# Shaping a minibinder against SecB

The target is the preprotein translocase subunit SecB, from the Rhizobium/Agrobacterium group: MMAKARKRQTNPQELSDEAKLYNQVVACAELGNIQLIHINFDVQPRYFLEEPDDEEQANLGYEISVDETHYDPGEGMAACMMSFDVSAGDSQGAALQCKAKYAVSYRIGEVCNEQAVETFLRRVGVFACYPYFRGLFAQIDWAANTHLPPLPIHKESRGKKSFPGEADSEQATLADA

The starting binder has 63 residues: MFSFAERLLINEGFDFIFAFLQTDENEAYFEIEYDGYIYEFTAYIDDDGSRYRLFVRRTKASN

Folding the sequences together gives this model.
Amino acid sequence: MMAKARKRQTNPQELSDEAKLYNQVVACAELGNIQLIHINFDVQPRYFLEEPDDEEQANLGYEISVDETHYDPGEGMAACMMSFDVSAGDSQGAALQCKAKYAVSYRIGEVCNEQAVETFLRRVGVFACYPYFRGLFAQIDWAANTHLPPLPIHKESRGKKSFPGEADSEQATLADA
Amino acid sequence: MFSFAERLLINEGFDFIFAFLQTDENEAYFEIEYDGYIYEFTAYIDDDGSRYRLFVRRTKASN
């Protein structure tokens, strides 16, 4: 099953109280700093062996963790730690591991609900920090000649929310083509 | 090591499965058969959104 339908009510109250509190954070939060505080890259020589077996499996995985969230309303500051882990290997286990940790901080311009700030850090903080790690990982992968797939691009809804009308509108009004 | 074609396939597979990670289940899954191999993709996110995991396993197709 690819995805399950969400039973989101579209009643007269268009936003829940949770959503209103979250939107307050989004409106007043500004990224402060993204600081790499730990990086480790370890590749074993067997990763480079070029003799695949018909029964040989290959594994690739990555994990993003958000932890140690903190909100100080008096100082108007929120922060978290973000960890990235990329591993690649075979039936014998991991032959390559890349681990990184970032400290991410935001200035919060108004006093906000603590849970809403935490949710913001987990969602928006990940989007802010991920491109930093993706760039770092791509450079390490290139330098080590490990030929790993690029980390996925987190696709924002570029035109998705305007997608149906945009396509028809463009075709109907296009005079330059 | 992964070929250029495999890297593109895996990148697209991760993008695809990641879009479905927000299910009521804590895992999403699909697989693709390509060039004699099966590529099994899994994705996981925990209940509070504190951990995201994407994984692919390549194995030789049985036939």

The site has two main parts. The binder's third strand pairs, backbone to backbone, with the target's strand from A58 to V66. The binder's N-terminus and helix lie along a proline-rich target loop, from H147 to H154. Every structure and binding outcome here comes from computation rather than experiment.

## The helix and the sheet

We begin with R7Q, N11E and L54F. In the helix, R7 rests on target H147, L148 and P149, and N11 hydrogen-bonds to the backbone of target P150. In the third strand, L54 pairs with target Y62. True or false: these swaps would cost the binder some of its predicted binding.

False; it is predicted to gain binding, and this becomes the running best. Q7 lets go of target H147, E11 touches target P150 without the hydrogen bond, and F54 keeps the pairing. The pose shifts, bringing binder F18 against target F127. An aromatic ring may suit target Y62 better than leucine does, but no single swap can take the credit.

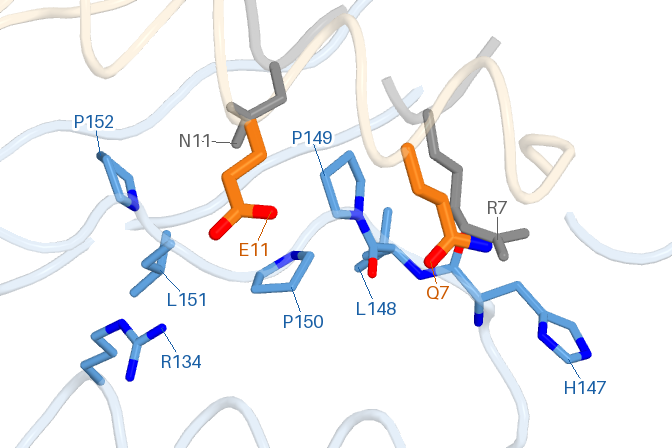
R7Q and N11E beside target R134 and H147 to P152, with old side chains in gray, new ones in orange and target residues in blue. Dashes in these pictures mark polar contacts in a single prediction; the discussion ignores those that don't recur across predictions.

Next come E12K, E27D and F30K. E12, in the helix, has no stable target partner. In the first strand, E27 forms a salt bridge with target R6, and F30 touches target A3. Is predicted binding impaired?

Yes, severely, and the binder can no longer be placed reliably. Reversing a charge, shortening a salt-bridging side chain or replacing an aromatic strand residue with lysine could each contribute.

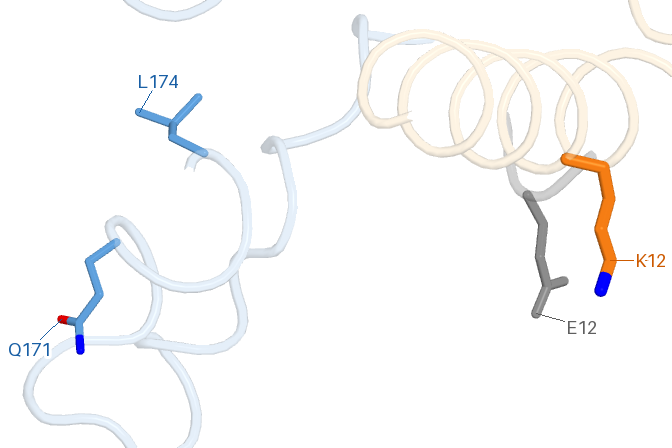
E12K, with target Q171 and L174.

Assume Y29H, R51N and R57Y are introduced. Y29, in the first strand, shares a backbone hydrogen bond with target K4. In the third, R51 forms a salt bridge with target E63, and R57 hydrogen-bonds to target Q57. Is binding predicted to drop?

No, it is predicted to stay about level, and the running best stands. H29 loses its contact, N51 hydrogen-bonds to target E63 and S65, and Y57 leans on target N59. Binder R53 also loses its salt bridge to target E63. The new contacts may offset the lost ones.

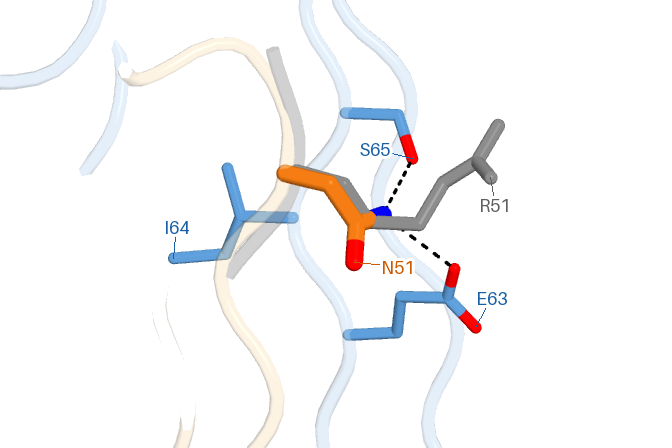
R51N beside target E63, I64 and S65.

Now take F14D, E25F and E33D. F14 reaches from the helix to target L60, Y62 and P152. E25, in a loop, contacts target A5 and K7, while E33, in the first strand, has no regular partner. True or false: this round would reduce predicted binding.

True, predicted binding falls. D14 hydrogen-bonds to target Y62 and still touches P152 but leaves L60, while F25 spreads over target A5, R6, K7 and F163. Putting a charge into a hydrophobic patch plausibly costs more than those additions repay, though the swaps are not separated.

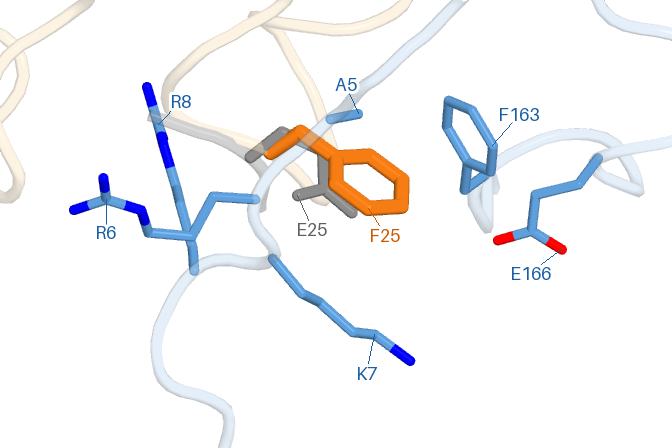
E25F among target A5 to R8, F163 and E166.

Consider Q7R, F18L and F54L. Q7 lies on target L148 and P149, F18 on target F127 and H154, and F54 on target Y62. Is modelled binding impaired?

Yes, it is. In a shifted pose, R7 forms a salt bridge with target D141 but leaves P149, and L18 exchanges target H154 for Y130. L54 keeps the contacts of F54. Losing two aromatic rings may leave the interface less well filled.

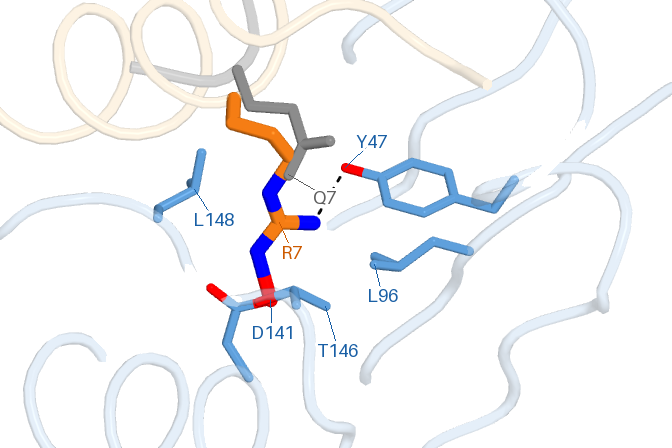
Q7R near target Y47, D141, T146 and L148, with the old binder laid onto the new pose.

Suppose we introduce E11D, E27D and F54M. E11 touches target P150, E27 forms its salt bridge with target R6, and F54 sits against target Y62. Is binding predicted to drop?

Yes, a drop is predicted. The pose moves, D11 only grazes target P152, and D27 loses the salt bridge. M54 keeps the backbone bond to target Y62 but no longer nestles against it. The shorter acids may lack reach, and methionine offers no flat face to the tyrosine.

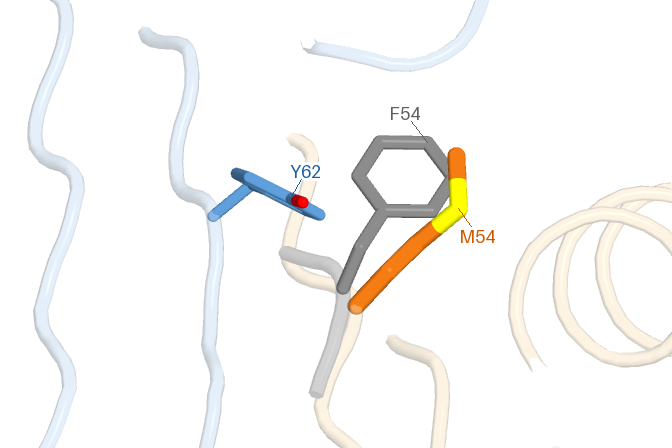
F54M beside target Y62.

## The edges of the interface

Q22, late in the helix, rests on target F127. True or false: Q22E would cost some predicted binding.

False; binding is predicted to hold, and the running best keeps Q22. E22 just brushes target K155, E156 and S157, and binder A19 parts from target K161. The lost contacts seem to contribute little.

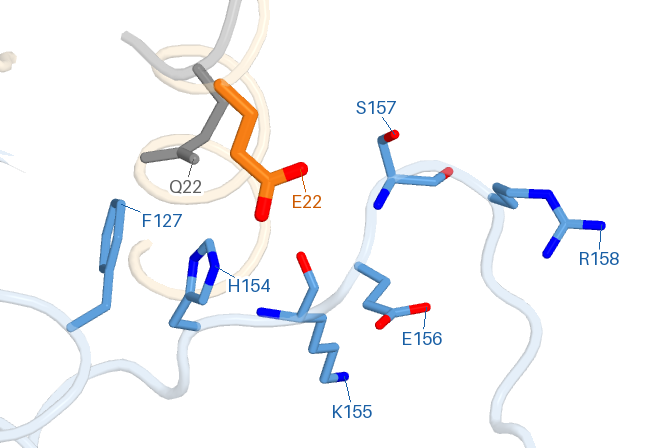
Q22E near target F127 and H154 to R158.

Binder E33, in the first strand, makes no lasting contact with the target. Is predicted binding impaired by E33M?

Yes, greatly, and no dependable pose emerges. The interface contacts do not explain this. The glutamate may matter to the binder's own fold, but that is conjecture.

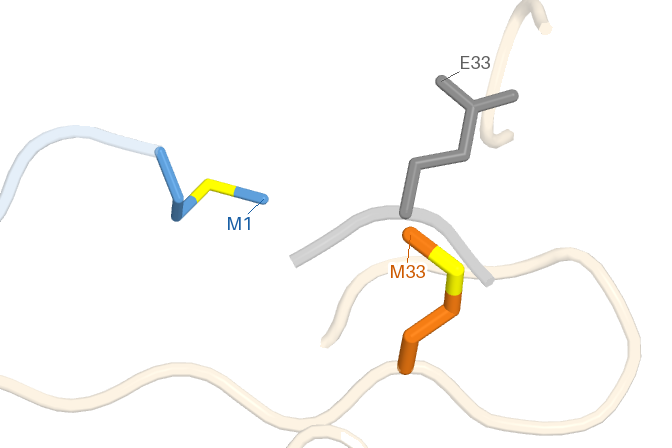
E33M near target M1, with the variant laid onto the earlier design's pose.

Assume M1F, F16L and F54L go in together. Binder M1 touches target H147, F16 in the helix touches target Q171, and F54 meets target Y62. Is binding expected to fall?

Yes, it is expected to fall. The pose shifts, F1 settles on target Y47, A58 and G89, L16 loses its contact, and L54 stays on target Y62. Each round that replaces F54 has fared worse, which suggests the ring helps, although other swaps always accompany the change.

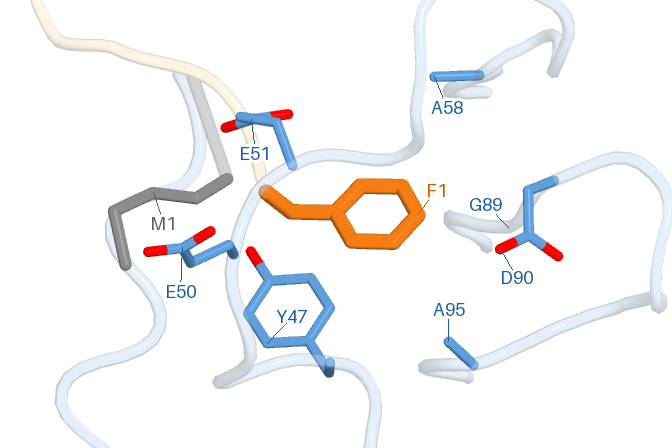
M1F with target Y47, A58 and G89 nearby.

## Along the target's loop and strand

Now for E11D, F20M and V56P. E11 contacts target P150, F20 in the helix skims target A5, and V56 meets target L60 through both backbone pairing and side-chain packing. True or false: predicted binding would suffer.

True, and heavily, leaving no trustworthy pose. Proline is the natural suspect, since it lacks the amide hydrogen used in strand pairing, but this round does not isolate it.

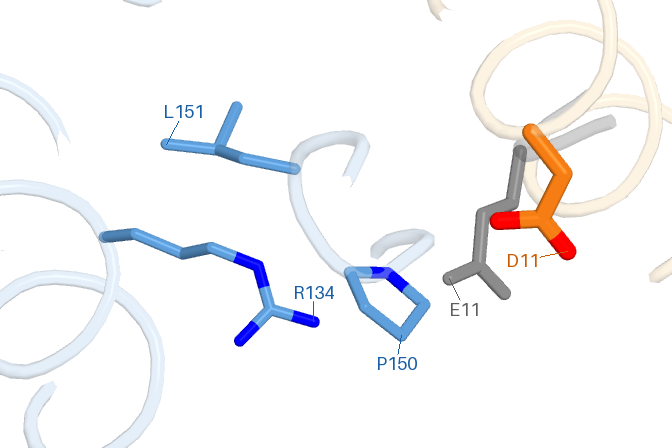
E11D near target R134, P150 and L151, with the variant laid onto the earlier design's pose.

D15, midway along the helix, presses against target P152. Is predicted binding impaired by D15S?

Not at all; it is predicted to improve, and S15 joins the running best. The serine only brushes target P152 and I153, and some contacts elsewhere disappear, so the contacts offer no clear explanation. Perhaps a small neutral group is easier than a charge to shield from water beside this loop.

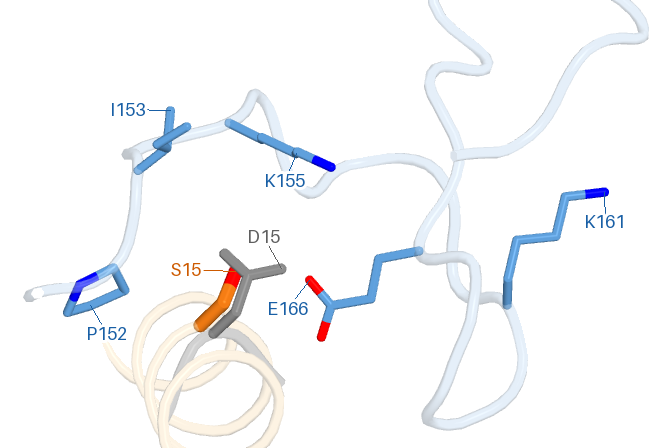
D15S beside target P152, I153 and K155.

In the new running best, Q7 spans target H147, L148 and P149. Assume Q7T is introduced. Is binding predicted to drop?

Yes, it is. T7 reaches only target P149, while binder M1 loses target F48 and H147 and binder F2 loses target P149. A short, branched side chain probably cannot span the loop or support the neighbouring N-terminus.

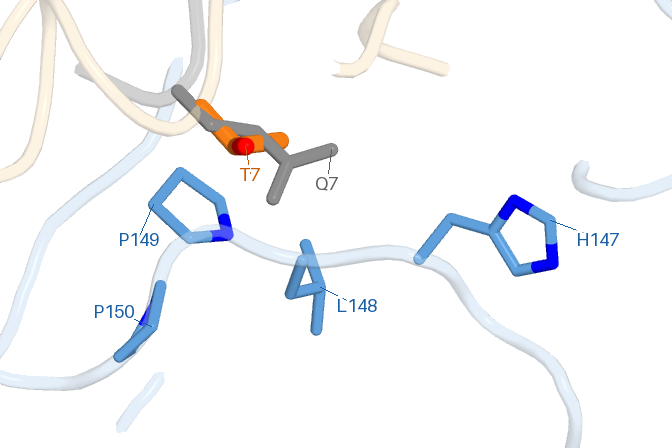
Q7T against target H147 to P150.

Binder F2 lies on target L148 and P149 and makes a backbone hydrogen bond with target H147. True or false: F2L would give up some predicted binding.

True, some predicted binding is lost. L2 retains only target P149, although binder M1 picks up target T146. Leucine is hydrophobic too, so the ring's size and shape appear to matter.

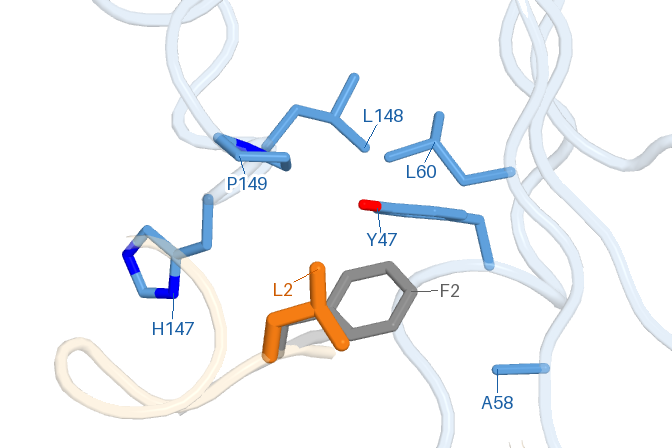
F2L among target A58, L60 and H147 to P149.

E11 now forms a salt bridge with target R134 as well as touching target P150. Does E11Q impair computed binding?

No, it is essentially preserved, and E11 stays in the running best. Q11 keeps target P150 and hydrogen-bonds to the backbone of target L151. With the same reach, it apparently trades one polar contact for another.

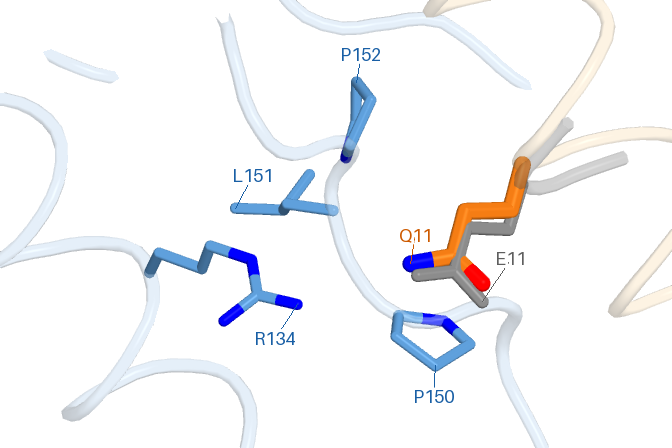
E11Q beside target R134, P150 and L151.

Return to V56, paired with and resting against target L60. If V56E is introduced, is binding predicted to drop?

Yes, a steep drop is predicted, with no reliable placement of the binder. The likely reason is that a charge lands against a hydrophobic residue, while the strand loses a valine well suited to its shape.

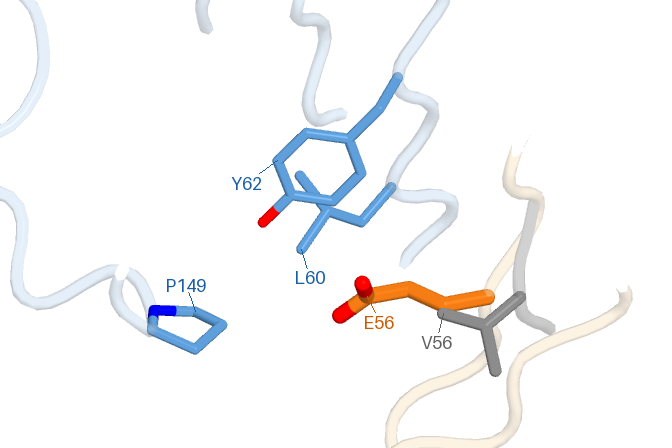
V56E near target L60, Y62 and P149.

Take F2T, Q7E and Q22L together. F2 and Q7 both engage target H147 to P149, while Q22 now only skirts target F127, K155 and S157. True or false: these swaps would cost predicted binding.

True, and the predicted loss is large. T2 makes no stable contact, E7 holds only target P149, and binder M1 loses target Y47, F48 and H147. L22 settles on target F127 and binder Y52 bonds to the backbone of target R122, but these gains seem too small to offset the loosened N-terminus.

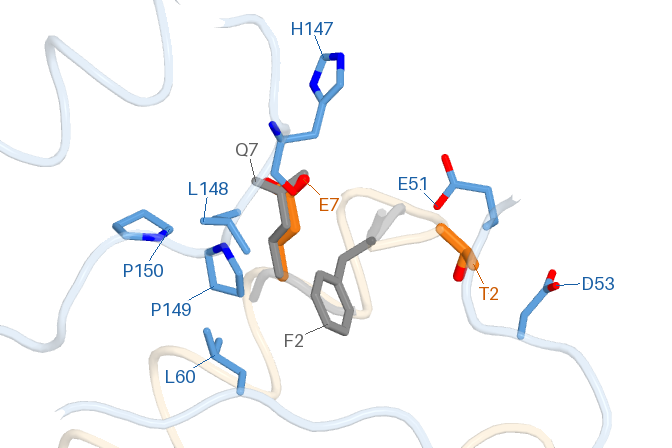
F2T and Q7E near target L60 and H147 to P150.

G13, within the helix, makes only glancing contact with target F163. Is predicted binding impaired by G13V?

No, it is predicted to strengthen, and V13 enters the running best. The valine has no steady target partner itself. Elsewhere, binder S15 hydrogen-bonds to the backbone of target I153, and binder F2 reaches target L60 as F14 leaves it. Replacing a flexible glycine may steady the helix, an indirect benefit.

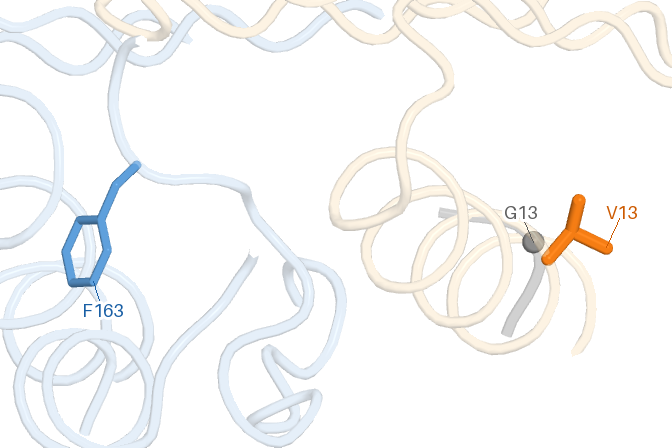
G13V with target F163.

Q7 still lies across target H147, L148 and P149. Assume Q7R is introduced alone. Is binding predicted to drop?

No, it is predicted to stay roughly level, so Q7 remains. R7 covers the same residues, and binder M1 regains target F48. Either long side chain seems to serve, which suggests that the earlier rounds exchanging these two owed more to their other swaps.

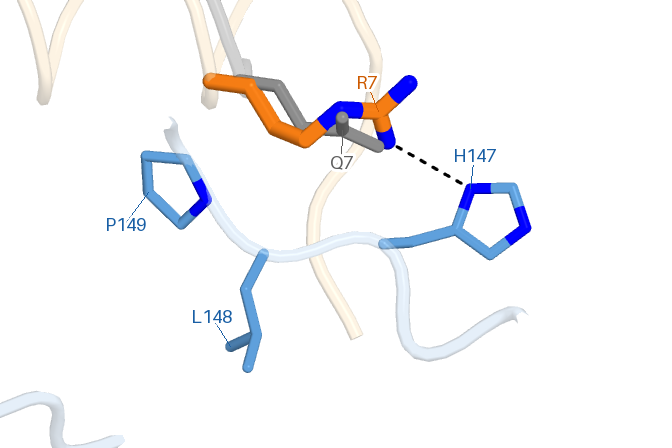
Q7R against target H147, L148 and P149.

## What this target wants

The best design carries R7Q, N11E, G13V, D15S and L54F, and is predicted to bind far better than the start, with a confidently modelled interface: MFSFAEQLLIEEVFSFIFAFLQTDENEAYFEIEYDGYIYEFTAYIDDDGSRYRFFVRRTKASN

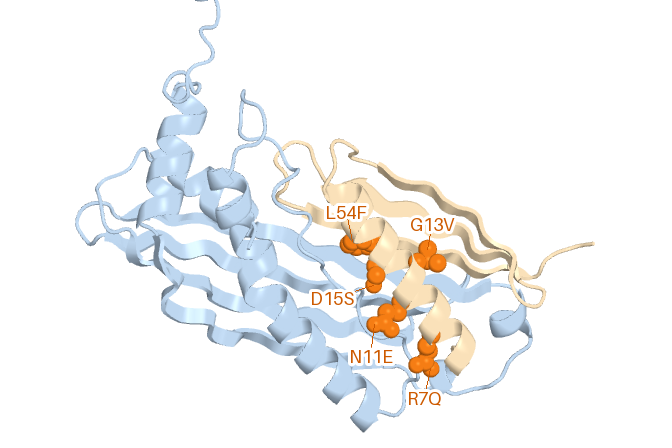
The whole final complex, with the target in pale blue, the binder in pale orange and side chains that differ from the start as orange spheres.

The predictions favor an unbroken pairing of binder S50, Y52, F54, V56 and R58 with the target's strand. Position 56 suits a hydrophobic strand former against target L60, and position 54 probably prefers a ring against target Y62. Binder R51 and R53 form salt bridges with target E63, though other contacts seem able to replace them.

Along the target's loop, the predictions favor phenylalanine at binder position 2, glutamine or arginine at 7, and glutamate or glutamine at 11. They prefer serine to aspartate at 15, and valine to glycine at 13. Aromatic F14 and F18 look worth keeping, on the evidence of combined swaps only, while position 22 accepts glutamine or glutamate.

They disfavor a charge at binder position 56, smaller side chains at 2 and 7, and probably proline in the paired strand or a charge at 14. They also strongly disfavor methionine in place of E33, so a residue without a target contact is not necessarily free to change.